Our target was a bacterial protein containing an NAD-dependent epimerase/dehydratase domain, with this sequence: MKRYIFASTIYVYSDSGSFYRASKQSCELFIESYQKEYGIDFTILRYGSLYGPRSDETNWIQHVIKAALNDGKIVRKGDGEEIREYIHVKDAALLTVKMMDEEYKNQYAVITGQQTMKIKDVLTLINEIMGNKLKIKFVKEGNEGHYEITPYSFKPKFAKKITSNSFVDFGQGILELLDLEYKKGNPHQQ

We began from this 65-residue minibinder: DDELIIDVFTIHDERIAKPFAKSEDDEDVKNAKNELQMEKIAMEYVRKVIKELGLNHIKLKVYYI

Computed backbone of the complex, before any changes:
Amino acid sequence: MKRYIFASTIYVYSDSGSFYRASKQSCELFIESYQKEYGIDFTILRYGSLYGPRSDETNWIQHVIKAALNDGKIVRKGDGEEIREYIHVKDAALLTVKMMDEEYKNQYAVITGQQTMKIKDVLTLINEIMGNKLKIKFVKEGNEGHYEITPYSFKPKFAKKITSNSFVDFGQGILELLDLEYKKGNPHQQ
Amino acid sequence: DDELIIDVFTIHDERIAKPFAKSEDDEDVKNAKNELQMEKIAMEYVRKVIKELGLNHIKLKVYYI
């Protein structure tokens, strides 16, 4: 038995996101056509904002962690009101395996964590963990720094939001990444 | 014993955006790089979960197009 699982994004609900969004939307449509024309069974997973160990600085959470430890200062464009749905890579993996079950054949799923968070609240949480010693500055320069996810303005196919009985707590996930990054920069410490 | 073959694939849109990028800090290039790396990391955890749960009937093939 064969199943095609496609790693899509919650950004398919948005009308922003440039080439990344366009490529994911296009692929979803092709997969739907393959199922109709050739009977190829699929499951489409719309991941939220992934974070976790071993990410590099192209991941914003990892970028912030490095800046917090190295510079003690975070500068971000915009007003911090953007909303993100973060999910730890371990939780995403557990839910992905769950989606391999027969009941999810030819289904769409939203794979996100337990909480939505404003960017400013993410930065506040990291600052609290670090003892409130970070300098956080939002730089509002024109309209380009203000970028929001949701509300959904495009109507892709209906998706079930998939939940778990257990998630990595976001604060614990941040602590994990802070510890890992600290150890990389200070190998003589435990 | 029938194997469940699951192909996971994604589009690597960095290659689409990169020819038009103004710099290495181009937002579309950075987003594409992040999404590819995070999908790769997530799939590594998927392989670990499959192994830990003893799901030996699953053949996982991952494609990055």

Let's first walk around the site. The binder's first strand paired with the target's opening strand, making backbone hydrogen bonds from target M1 to A7. The binder's first helix touched target F19. Its second helix ran past target Y20 and K24, along the loop from target L50 to N59, and onto the target helix that carries V89 through M100.

Every structure and every effect on binding here was predicted by computation, not measured. Each design made one or two swaps in the binder, starting from the parent sequence, meaning the best one so far.

## Design 1: L4Y and E35W

The first mutant carried L4Y and E35W, and its predicted binding was preserved. On the binder's first strand, L4 had rested against target M1. Tyrosine reached target K2, R3 and M100 instead, hydrogen bonding to the backbone of M100. On the second helix, tryptophan kept the glutamate's contact with target Y20 and added Y11 and G17. So the larger rings touched more of the target without a clear benefit, and we kept the parent.

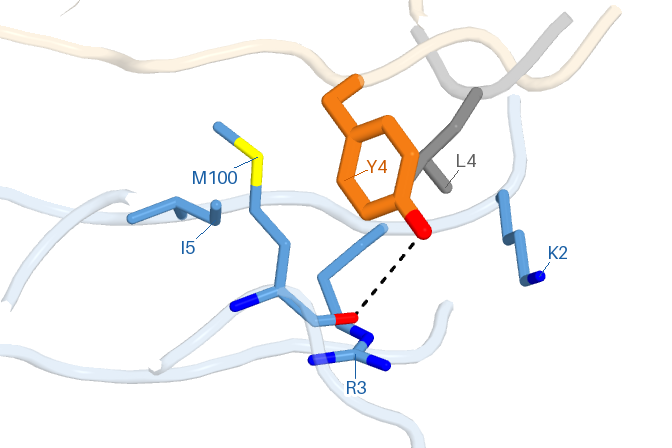
L4Y beside target K2, R3, I5 and M100, with the old binder laid onto the new pose, the old side chain gray, the new one orange and target residues blue. Dashes in these pictures mark polar contacts in a single prediction; some don't hold up in repeat predictions, and the text doesn't count them.

## Design 2: K30L and K33G

Here we examined K30L with K33G, and computed binding was diminished. Both sat on the binder's second helix near target T58. Position 30 only grazed that threonine, as lysine or leucine, but K33 had packed against it, and glycine gave up most of that contact. Glycine also tends to destabilize helices, which may have added to the cost. Neither swap was kept.

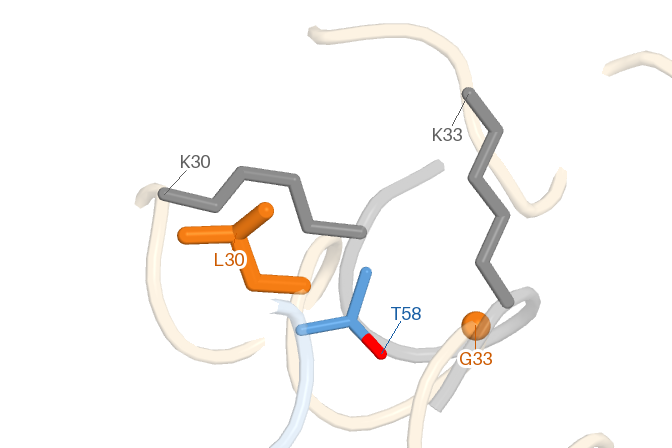
K33G and K30L near target T58.

## Design 3: L4I and E35Q

Our model suggested that L4I with E35Q did not appreciably affect recognition of the target. Isoleucine traded the leucine's contact with target M1 for R3, I5 and M100, while glutamine lay against target Y20 just as glutamate had. Taken with design 1, this suggested that binder positions 4 and 35 were tolerant. The parent stayed.

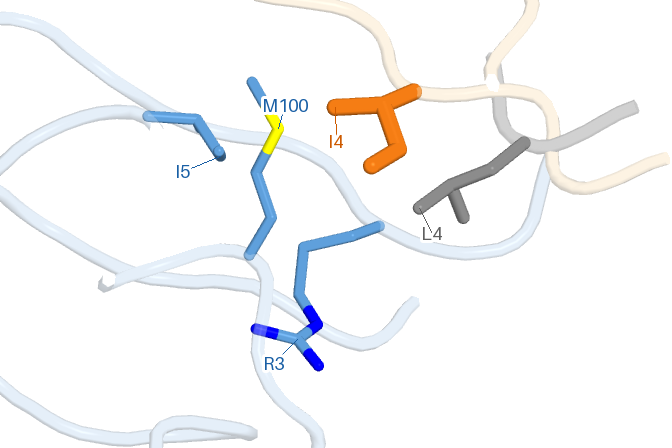
L4I with target R3, I5 and M100, the old binder laid onto the new pose.

## Design 4: E3I and V46L

The E3I and V46L variant lost predicted affinity. Binder position 3, in a loop, shifted its backbone hydrogen bond from target M1 to K2. On the second helix, V46 had sat against target A93 and T96. The longer leucine left A93 and reached T96, V97 and M100, while binder I50 lost its contact with M100. Leucine may have crowded this meeting of helices, though we could not separate the two swaps. Both were dropped.

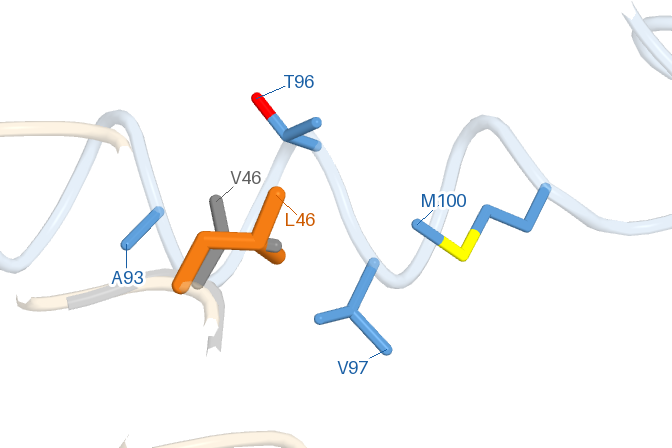
V46L facing target A93, T96, V97 and M100.

## Design 5: A42G and I50V

Once A42G and I50V were made, the binder was expected to grip more loosely than the parent sequence. Each removed a carbon from the second helix. Position 42 only brushed target A93 either way, but I50 had packed against target M100, and valine scarcely reached it or V97. Lost hydrophobic packing, a floppier helix, or both could account for this. We stayed with the parent.

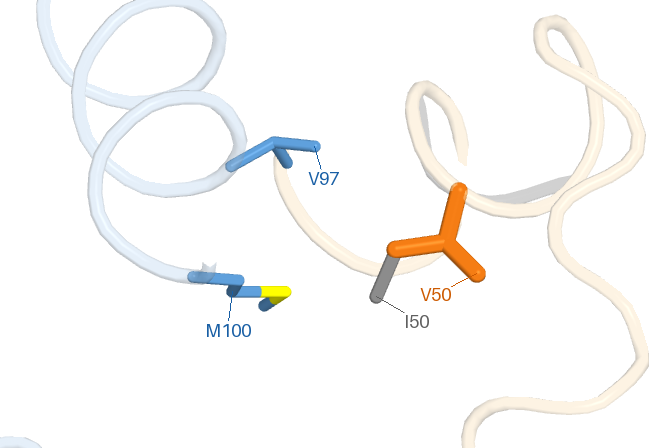
I50V near target V97 and M100.

## Design 6: N34F and E44Q

In terms of predicted binding, N34F with E44Q made the binder inferior to the parent sequence. Binder N34, on the second helix, had hydrogen bonded to target T58 and N59. Phenylalanine still lay against both, but its ring could not stand in for an amide, and those bonds vanished. Farther along, the salt bridge from binder E44 to target R54 became an ordinary hydrogen bond. Either loss could have mattered, and neither swap survived.

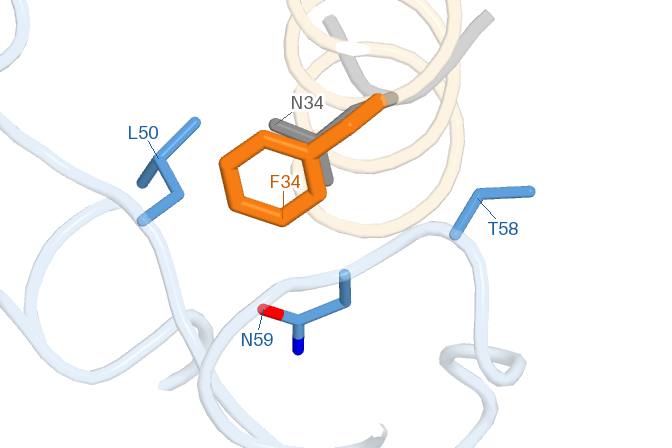
N34F with target L50, T58 and N59.

## Design 7: E35W and Q37E

The next mutant combined E35W and Q37E, and its modelled binding was diminished. Tryptophan touched target Y11, G17 and Y20, exactly as in design 1. Now look at binder Q37. It had packed against target S55 and D56 and hydrogen bonded to D56 and T58, whereas glutamate held no lasting contact. Since tryptophan had been tolerated earlier, the likelier problem was placing a negative charge beside the target's aspartate. The pair was discarded.

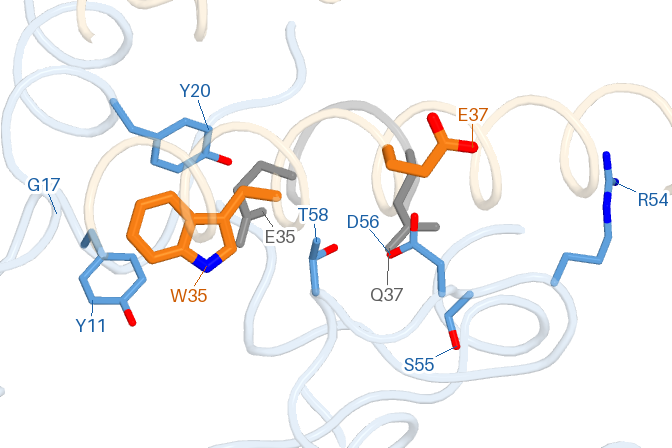
Q37E and E35W with target Y11, G17, Y20, R54, S55, D56 and T58.

## Design 8: I6L and M38A

Here we examined I6L with M38A, and predicted binding was greatly diminished. On the binder's strand, leucine kept the isoleucine's contact with target I5 but lost M100. On the second helix, M38 had nestled among target L50, Y51, S55 and N59, and alanine reached only L50. Emptying that pocket was plausibly the larger cost, although the swaps were not tried separately. The parent remained.

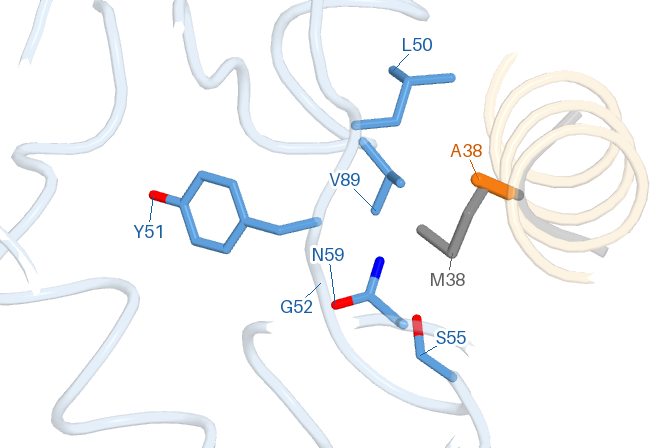
M38A amid target L50, Y51, G52, S55, N59 and V89.

## Design 9: L55F

Our model suggested that L55F hindered recognition of the target. The leucine, in a binder loop, had only skimmed target V97. Phenylalanine packed against target M100, but binder I50 lost its own contact with that methionine. The ring may simply have displaced a useful partner, and we did not keep it.

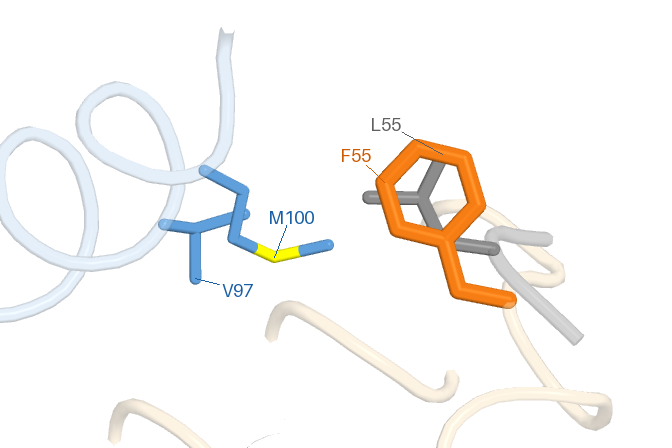
L55F beside target V97 and M100.

## Design 10: M38Y and I41E

The M38Y and I41E variant lost a great deal of predicted affinity. Tyrosine looked well connected, touching target L50, Y51, G52, N59 and V89 and hydrogen bonding to G52 and N59. But it no longer touched target S55, and binder Q37 lost part of its hold on that loop. Meanwhile, I41 had covered target R54, S55 and V89, and glutamate retained only R54. A rigid ring in the pocket and a charge replacing hydrophobic packing were both possible causes. Neither went forward.

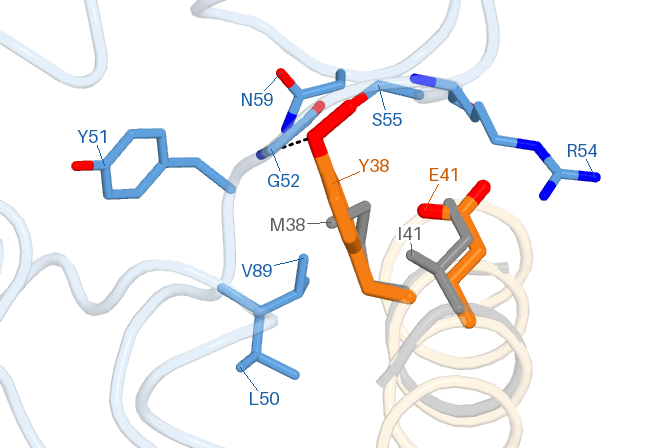
M38Y and I41E with target L50, Y51, G52, R54, S55, N59 and V89.

## Design 11: F9W and V46H

Once F9W and V46H were made, the binder was predicted to grip far more loosely than the parent sequence. Binder F9 had packed against target Y4, F6 and C27, with backbone hydrogen bonds to target I5 and A7. Tryptophan kept only C27, so this end of the strand pairing came undone. Histidine retained the valine's contacts with target A93 and T96, but binder I50 and I58 both lost target M100. Extra bulk may have hurt in both places, and the parent stood.

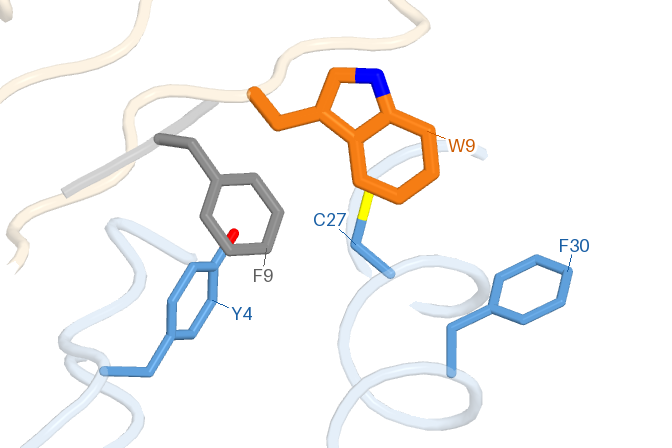
F9W with target Y4, C27 and F30, the old binder laid onto the new pose.

## Design 12: N34T

In terms of computed binding, N34T left the binder inferior to the parent sequence. Threonine still hydrogen bonded to the backbone of target T58 and N59, but lost the asparagine's packing against N59 and the bond to its side chain. Binder K33 and Q37 also shed contacts with this loop. Together with design 6, that suggested the loop suited asparagine's particular reach and amide group, so N34 stayed.

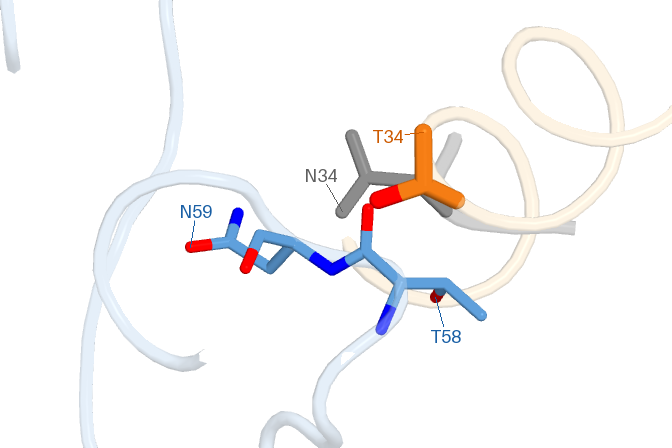
N34T beside target T58 and N59.

## Design 13: I5E and T10F

This mutant carried I5E and T10F, and its predicted binding was enhanced. Both lay on the binder's first strand. Glutamate kept the isoleucine's backbone bonds to target M1 and R3 and its packing on K2, and added a salt bridge to that lysine. Phenylalanine exchanged the threonine's hydrogen bond to target K24 for packing against A7, while binder E35 formed a salt bridge with K24. Better charge pairing, added hydrophobic contact, or both may have helped. This became the parent sequence.

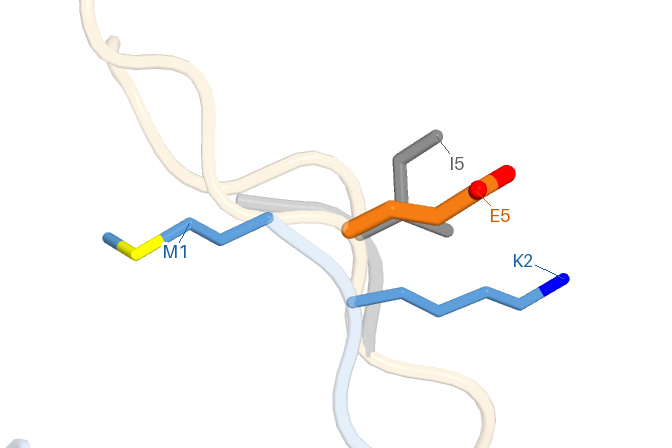
I5E beside target M1 and K2.

## Design 14: E39Q

Here we examined E39Q, and modelled binding was essentially unaffected. Binder E39, on the second helix, had formed a salt bridge with target K24. Glutamine only brushed that lysine and target A7, S8, Y47 and L50. Perhaps the bridge was dispensable because binder E35 also paired with K24 in the parent. We carried on with design 13.

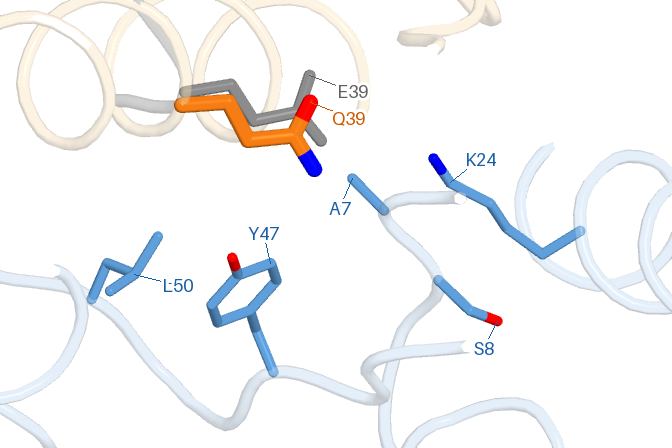
E39Q among target A7, S8, K24, Y47 and L50.

## Design 15: D13Y and I16G

Our model suggested that D13Y with I16G enhanced recognition of the target. On the binder's first helix, D13 had touched target Y20 and hydrogen bonded to S23, yet tyrosine made no persistent contact. I16 had packed against target F19, which glycine hardly touched. Those losses did not explain the gain. Nearby, however, binder I11 settled against target Y20, and binder D28 hydrogen bonded to the backbone of target F19 and Y20, so the region may have reseated more favorably. Both swaps entered the parent sequence.

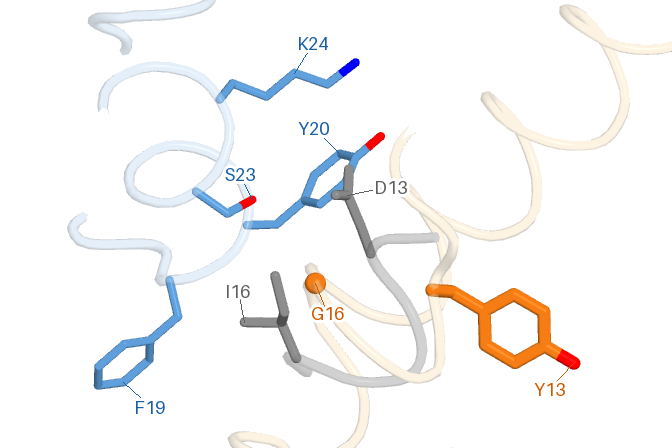
I16G and D13Y with target F19, Y20, S23 and K24.

## Design 16: V46A

The V46A variant gained predicted affinity. In the parent, valine had touched target A93, T96 and V97, and alanine touched only A93. Elsewhere, binder I11 and G16 gained backbone hydrogen bonds to target Y20 and S23, respectively, although binder E5 lost its salt bridge to target K2. Recall that leucine and histidine at position 46 had both appeared in designs predicted to bind less well. A small side chain may have let the binder settle more comfortably against the target. We kept it.

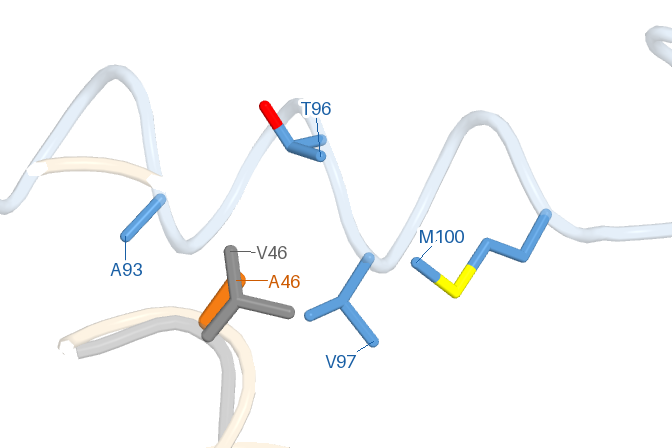
V46A facing target A93, T96, V97 and M100.

## What the predictions favored

Design 16 was the best overall, carrying I5E, T10F, D13Y, I16G and V46A. It was predicted to bind far better than the starting design, with a confidently modelled interface.

Here is its sequence: DDELEIDVFFIHYERGAKPFAKSEDDEDVKNAKNELQMEKIAMEYARKVIKELGLNHIKLKVYYI

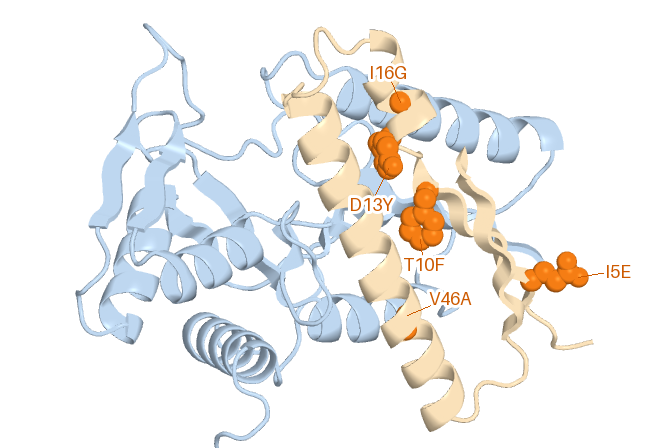
The whole final complex, with the target pale blue, the binder pale orange and side chains that differ from the start shown as orange spheres.

So what did this target want? The predictions favored a binder strand paired with the target's opening strand, keeping F9 against target Y4 and I6 against target I5 and M100. They favored E5 with F10, and Y13 with G16, though only as pairs, and the E5 salt bridge did not last.

Along the target's L50 to N59 loop, they favored neutral amides at binder positions 34 and 37, a flexible methionine at 38 and a hydrophobic isoleucine at 41. Against the target's V89 to M100 helix, they favored a small alanine at binder position 46, with I50 reaching target M100. Binder positions 4 and 35 appeared forgiving, and 39 could spare its charge.

Most of the warnings came from paired swaps, so they were less certain. The predictions argued against an acid beside target D56, against either emptying the pocket at binder position 38 or filling it with a ring, and against extra bulk at binder positions 9, 46 and 55.